# Changing a minibinder against ParB, round by round

The target is the chromosome partitioning protein ParB from Paenibacillaceae.

Target sequence, possibly a single domain: MSVFTLKSAMEFASNDDIETWIHLVLNGEGDNVGLSKGLKNKKRYWIGPIEIETRCLDRVVGPESHMEYIEDEEWWNHNINQICKRLEDGWDMPPLIAENRNGTLSVRDGNHRLGALQKLNKEKCHIIIWDDGGVENILKF

Starting binder: MSVANYVAKAYQFLRWLLDGVDPKDEDYEEVREEAREELREYLYDRAYEVGLDDEEIEEIVDEIMENSRYWHN

A model of the two together, with the target as the first chain:
Amino acid sequence: MSVFTLKSAMEFASNDDIETWIHLVLNGEGDNVGLSKGLKNKKRYWIGPIEIETRCLDRVVGPESHMEYIEDEEWWNHNINQICKRLEDGWDMPPLIAENRNGTLSVRDGNHRLGALQKLNKEKCHIIIWDDGGVENILKF
Amino acid sequence: MSVANYVAKAYQFLRWLLDGVDPKDEDYEEVREEAREELREYLYDRAYEVGLDDEEIEEIVDEIMENSRYWHN
């Protein structure tokens, strides 16, 4: 009965209720309570889940020195390998969540999952996108 | 979890806590103090994962709060 799946996200979206899903998972299995709190600080405009090419997404967490949030390489690799194995075992991976930052889709939840998708050369994935100015800025995706 | 990951998660937590908060608001310092307390709670709740003592955690809180002042340019 996990809500941390693409199927669950799609069910909430079909009921025009994707924001409820987002907060459930960020405060639950997604374990990103800071993002959940910050999203409530002002009105955000949402689309998704939609399918997108993985290369269009900006990963902001990792061991690389240019990352916005730099993680220890050994810890990073451990997490990536566990996610890769889970994906290979058929995990119904939930959509990533990204901020539209002036046309760049910065992933704000799911950076380890994006890292695993990149390692596995997965060409596409599902994503939920928000914009602070209006839905018209994200309809092009 | 490594200490580097713990610190990275703490920065992300605070970044979002302060997202959309206007530094020019009269109550900005009060908002920051509330965010500091939330950050402390967040870090203490996760401290068992990294083996840090209270002094080390408080140093991390102080550093993150100080560095966050430069996020708004």

All structures and binding effects described here were predicted by computer, and none was measured.

## Round 1: A8W + W16M

Both changes fell in the binder's first helix. A8 only grazed target Y69 and I70, while W16 lay against target G34, L35, R108 and W130.

The variant scored far below the starting design, which remained the current lead. The binder settled in a different position, with W8 against target V60, V61 and Y69, and M16 against L35, G38, L39 and W130. Binder M1 and N5 lost their hold on target W75. Moving bulk along the helix may have disturbed its fit, but neither change was tested alone.

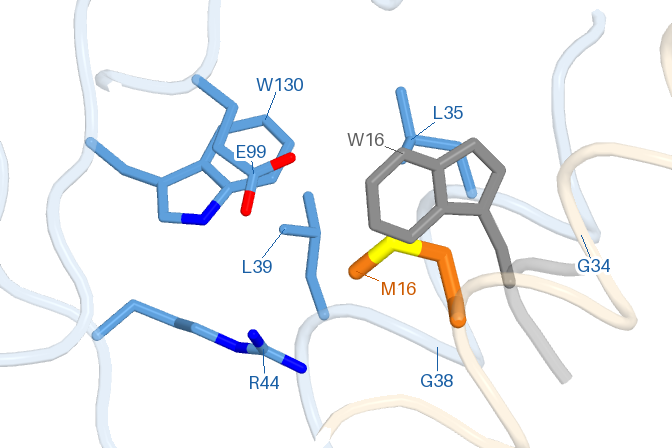
W16M near target G34, L35, G38 and W130, with the old side chain in gray, the new one in orange and target residues in blue. In every panel, a dashed line is a polar contact in that particular model; the text goes by what most predictions agree on, which may be fewer bonds.

## Round 2: N5S

Binder N5, early in the first helix, rested against target E71 and W75.

Computed binding went up, and N5S was carried forward. Serine kept both contacts and added a hydrogen bond to target W75. Its short side chain probably placed a polar group where it could pair with the tryptophan more readily.

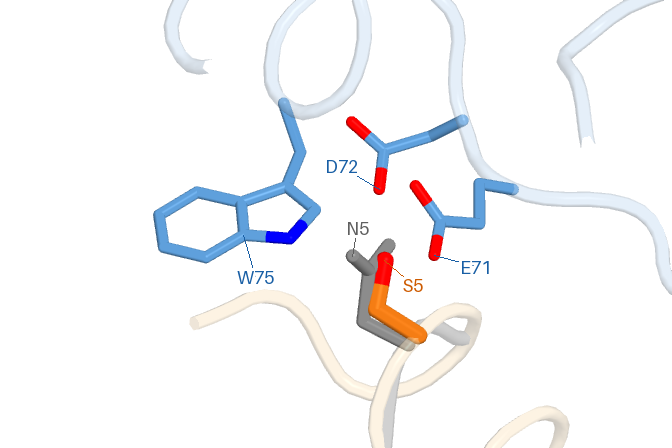
N5S beside target E71, D72 and W75.

## Round 3: W16D + L17Y

Near the end of the first helix, W16 touched target G34, L35, R108 and W130. L17 leaned on target K37 and hydrogen-bonded through its backbone to N41.

The pair was expected to enhance affinity, and both changes joined the current lead. D16 stayed against target L35 and formed a salt bridge with R108, while Y17 preserved leucine's contacts. Binder D19 also gained a salt bridge to target R108 and a backbone hydrogen bond to R44, although it came near the like-charged E99. Pairing acids with the arginine plausibly outweighed the lost nonpolar contacts, but the tyrosine may have contributed too.

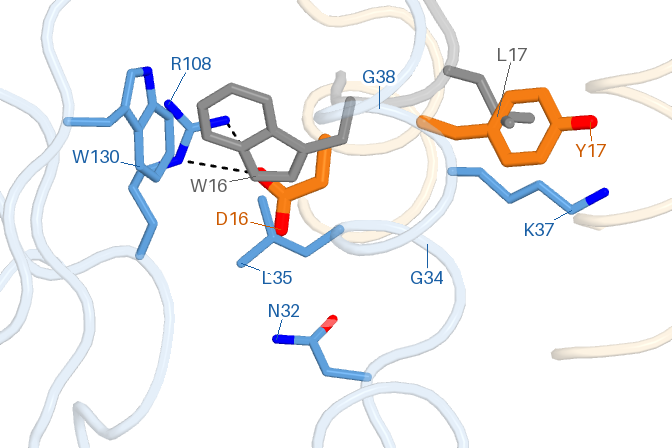
W16D + L17Y with target G34, L35, K37, R108 and W130.

## Round 4: E63D + N67E

E63 and N67 sat in the binder's third helix, and neither made lasting contact with the target.

The ranking hardly moved, so the current lead stayed. The new residues did not engage the target either, which probably explains why the extra negative charge mattered so little.

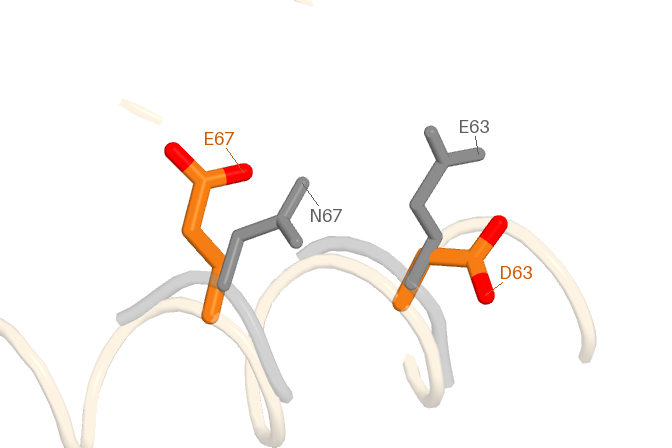
E63D + N67E, with no target residue near enough to draw.

## Round 5: S2N + A4G

S2, in the binder's opening loop, touched and hydrogen-bonded to target D72. A4, in the first helix, just brushed target I70.

Computed binding was essentially unchanged, and neither change was kept. N2 made the same contacts as serine, and G4 remained at the margin. One small polar residue apparently could stand in for another.

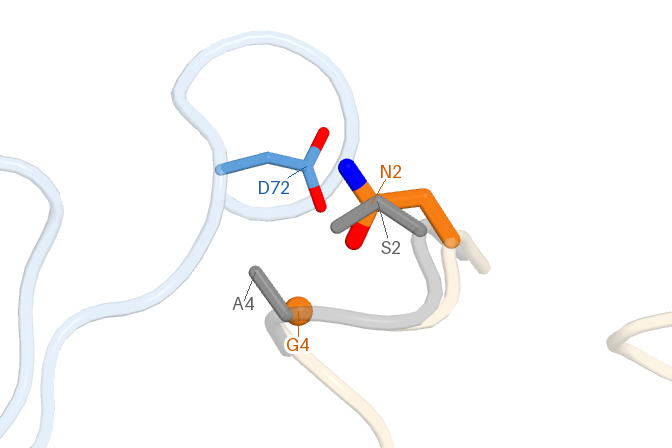
S2N + A4G near target D72.

## Round 6: A8E + R32M + E38D

In the current lead, A8 lay against target Y69. Binder R32 and E38, in the second helix, had no consistent partner on the target.

This combination ranked higher, and all three changes were carried forward. E8 hydrogen-bonded to the backbone of target I70, D38 skimmed target K37, and M32 stayed out of the interface. Elsewhere, binder K9 gained a salt bridge to target E71, Y17 reached target G34 and E49 reached target W75, while some contacts near the binder's N terminus disappeared. A better fit along the target loop around I70 is a reasonable explanation, though no single change can take the credit.

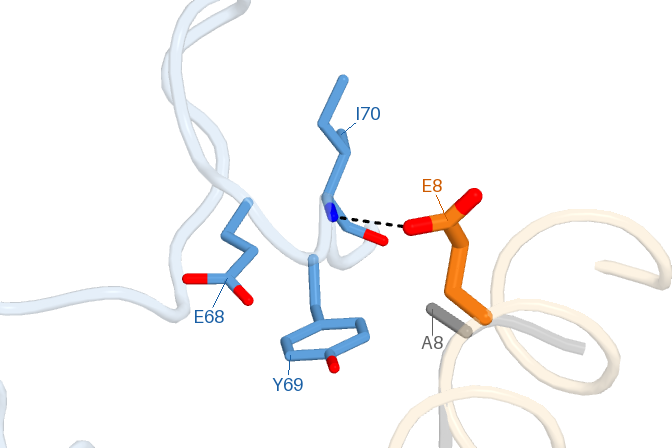
A8E alongside target E68, Y69 and I70.

## Round 7: M1R + E49F

M1, at the binder's tip, made only glancing contact with target D72. E49, in the second helix, rested on target W75.

The variant scored level with the current lead and was set aside. R1 now lay against target W75, whereas F49 lost that contact. One partner for the tryptophan may simply have replaced another.

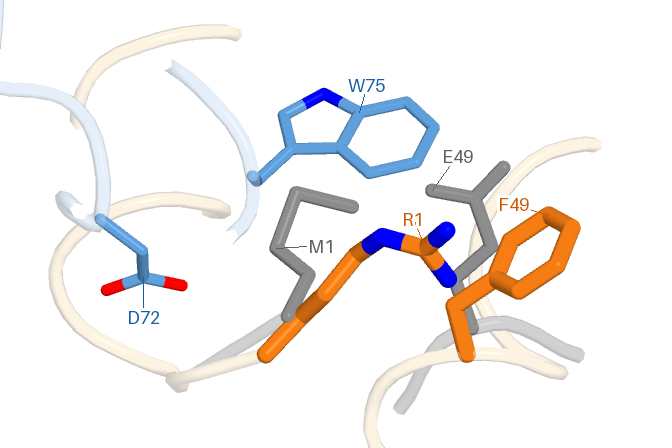
M1R + E49F with target D72 and W75.

## Round 8: Y17W

Binder Y17 covered target G34 and K37, and its backbone hydrogen-bonded to N41.

Tryptophan was expected neither to help nor to hurt, so tyrosine stayed. W17 kept those contacts and added a hydrogen bond between its backbone and that of target G34, while binder F13 reached target V33. The contacts do not explain why these additions brought no gain.

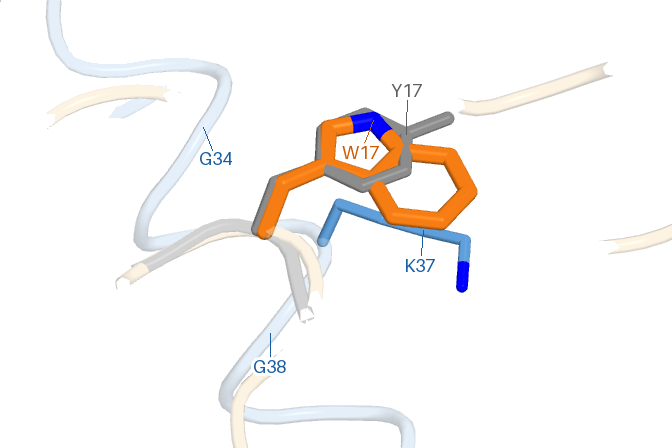
Y17W next to target G34, K37 and G38.

## Round 9: E8A + Y17L + D19F

Two changes restored starting residues: E8 had bonded to the backbone of target I70, and Y17 had contacted target G34, K37 and N41. D19, in the loop after the first helix, formed salt bridges with target R44 and R108 and backbone hydrogen bonds to N41 and R44. It also lay near the target's acidic E99 and D132.

Computed binding went down, and the current lead was retained. F19 kept the backbone bonds and lay against target L35, G38, R108 and W130, but could form no salt bridges. A8 lost the bond to target I70, binder K9 parted from target E71, and L17 kept tyrosine's contacts. The new nonpolar contacts probably failed to repay the combined polar losses.

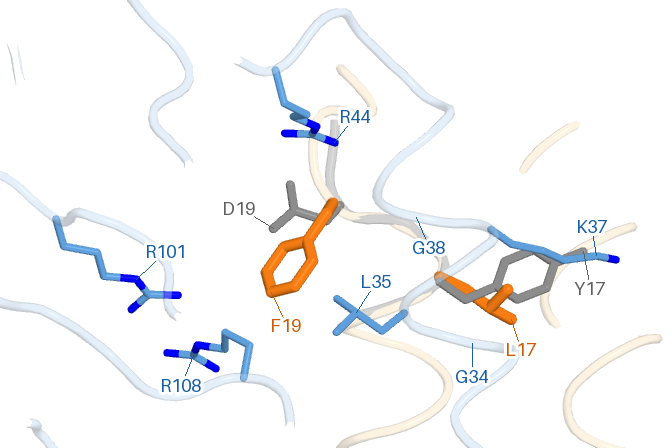
D19F + Y17L among target G34, L35, K37, R44 and R108.

## Round 10: Q12L + E49W

Q12, midway along the first helix, touched target Y69, and E49 touched target W75.

Predicted affinity stayed about the same, and the pair was dropped. L12 and W49 kept the same partners, suggesting that greater hydrophobicity offered little here. Binder M1 regained target W75, while D19 lost its salt bridge to target R108, so gains and losses may also have cancelled.

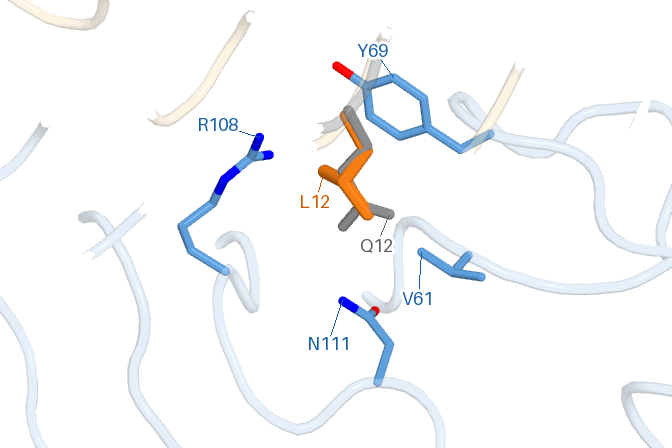
Q12L with target V61, Y69, R108 and N111.

## Round 11: Y17Q

This change put an amide in place of the ring of binder Y17, which lay over target G34 and K37.

The two designs ranked about equally, and tyrosine was kept. Q17 held both contacts and the backbone bond to target N41, while binder E34 and D38 gained salt bridges to target K37. An aromatic ring seemed dispensable here, perhaps because quite different side chains could cover the same surface.

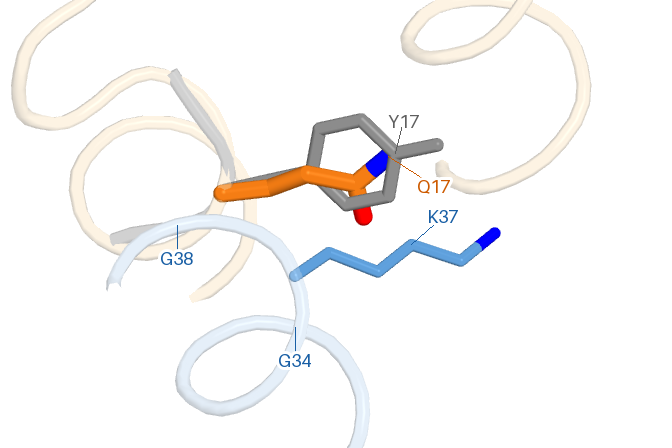
Y17Q beside target G34, K37 and G38.

## Round 12: E8F + D16W

Two acids in the first helix became aromatic. E8 had hydrogen-bonded to the backbone of target I70, and D16 had touched target L35 and paired with R108.

Together, the changes were expected to reduce affinity sharply, and both were discarded. The binder moved, leaving F8 without a stable contact and W16 against target N32, L35, V61, Y69 and R108. The links from binder S2 to target D72 and from K9 to target E71 broke. Replacing a salt-bridging residue with a bulky ring may have displaced the helix, although F8 could share the blame.

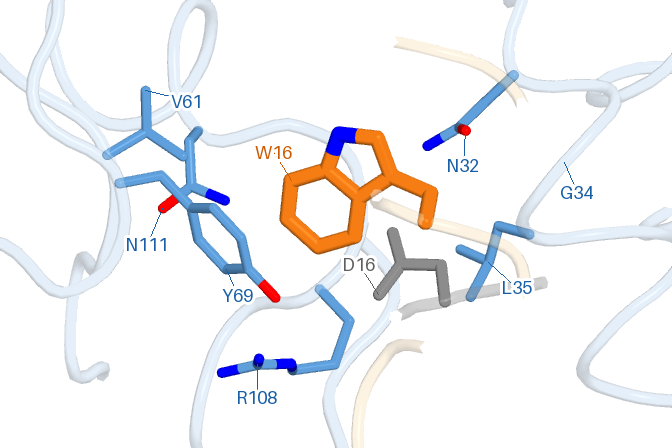
D16W amid target N32, L35, V61, Y69 and R108.

## Round 13: E8Y

Binder E8, the partner of the target I70 backbone, was now changed alone.

Computed binding held steady, and glutamate stayed in the current lead. Y8 gave up the hydrogen bond and settled against target Y69 and I70, which apparently compensated. Position 8 could therefore accept a ring, hinting that position 16 mattered more in round 12.

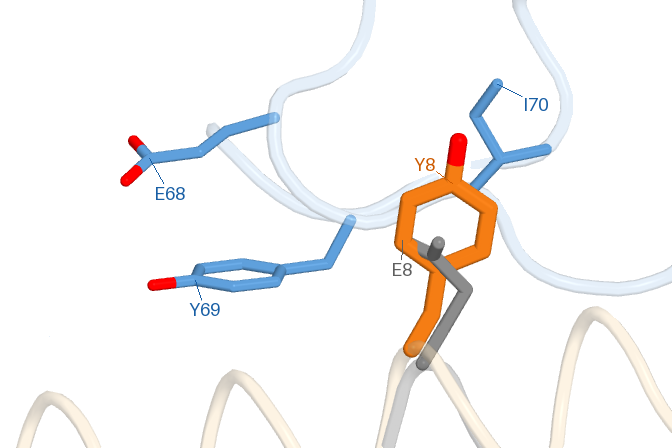
E8Y near target E68, Y69 and I70.

## Round 14: Y11K + Q12R + E49L

In the first helix, Y11 lightly brushed target Y69 and Q12 rested against it. E49 contacted target W75.

The variant scored on a par with the current lead and was not adopted. R12 touched target V61 and Y69 and hydrogen-bonded to the backbone of R108. K11 remained peripheral, and L49 stayed on target W75. Binder K9 lost its salt bridge to target E71, possibly offsetting the arginine's extra contacts.

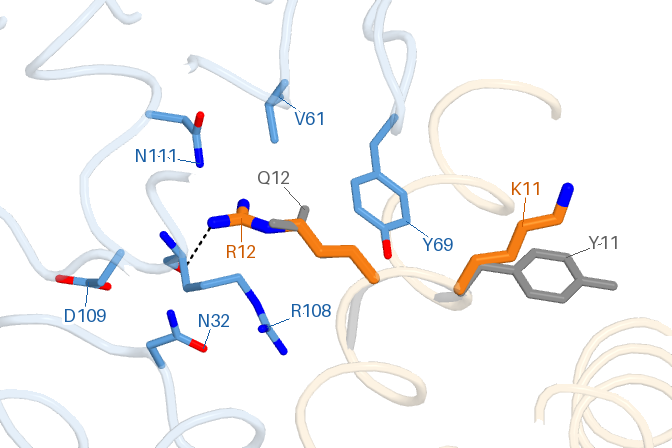
Q12R + Y11K with target V61, Y69, R108 and D109.

## Round 15: E49Q

This change removed the charge of binder E49, which lay against target W75, while roughly preserving its shape.

No appreciable effect on affinity was predicted, so E49 remained. Q49 still touched the tryptophan, and binder M1 joined it there. The contact did not appear to depend on a negative charge.

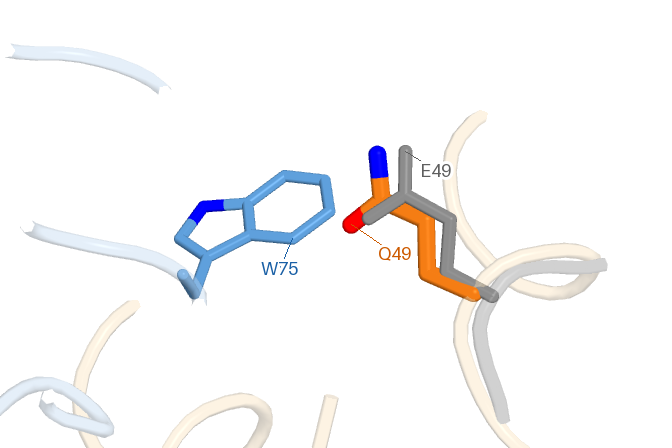
E49Q next to target W75.

## Round 16: D19A + E49D

Both side chains were shortened. Binder D19 had formed salt bridges with target R44 and R108 and backbone bonds to N41 and R44, while E49 had reached target W75.

The design ranked far lower and was rejected. With the binder repositioned, A19 merely touched target R108 and D49 had no lasting contact. Hydrogen bonds from binder S2 and E8 vanished as well. Loss of the loop's polar anchor is a plausible cause, though the shorter residue at 49 may have contributed.

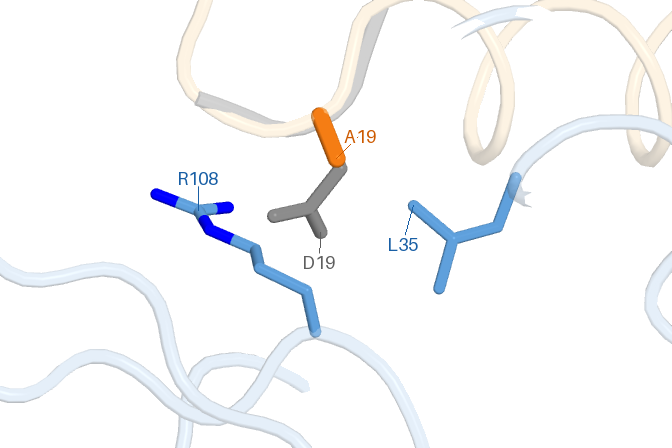
D19A near target L35 and R108, with the old binder superimposed on the new pose.

## Round 17: D19S

Binder D19 was changed on its own, at the site where it engaged target N41, R44 and R108 close to the acidic E99 and D132.

Computed binding was about the same, and the current lead stood. S19 lost the salt bridges but kept both backbone bonds, and its hydroxyl hydrogen-bonded to target R44. That bond, perhaps with less repulsion from the target's acids, seemed to make up for the missing charge.

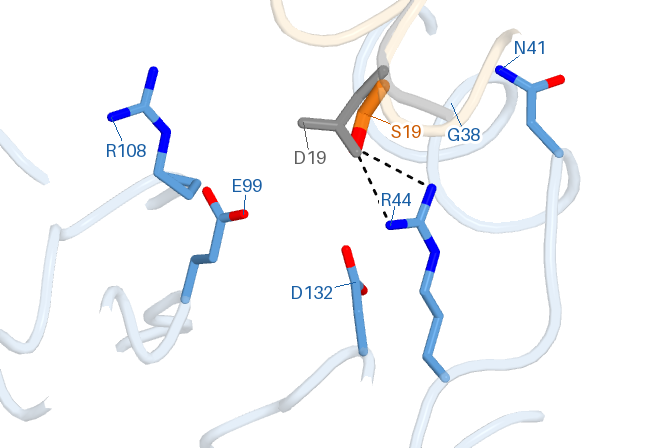
D19S among target N41, R44, E99, R108 and D132.

## The final design

The best design came from round 6 and carried N5S + A8E + W16D + L17Y + R32M + E38D. It scored far above the starting binder, and its interface was predicted with confidence.

Final sequence: MSVASYVEKAYQFLRDYLDGVDPKDEDYEEVMEEAREDLREYLYDRAYEVGLDDEEIEEIVDEIMENSRYWHN

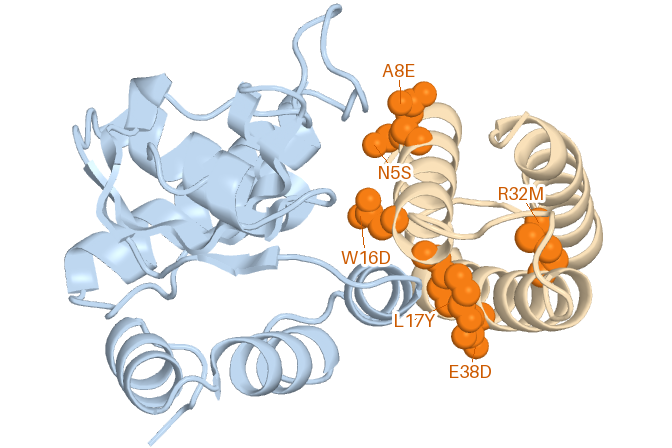
The final complex, with the target in pale blue, the binder in pale orange and side chains that differ from the start as orange spheres.

## What this target wants from a binder

The predictions favor an interface carried by the binder's first helix and the loop after it, with small polar residues facing the target's arginines. Aspartate at binder position 16 pairs with target R108. Aspartate or serine at 19 engages target R44 while preserving backbone bonds to N41 and R44. Position 17 is more permissive, covering target G34 and K37 about equally well with tyrosine, tryptophan or glutamine.

Toward the other end of the helix, the predictions prefer serine to asparagine at 5, the only gain traced to a single change. Glutamate or tyrosine suits position 8 beside target I70, K9 pairs with target E71, and glutamine, leucine or arginine at 12 can rest on target Y69. The second helix lends support through R46, opposite target D31, and a tolerant position 49 near target W75.

The models argue against hydrophobic replacements at binder positions 16 and 19. Every variant that introduced one ranked lower, although each carried other changes too. The largest losses all coincided with a repositioned binder, and extra contacts alone often brought no predicted gain.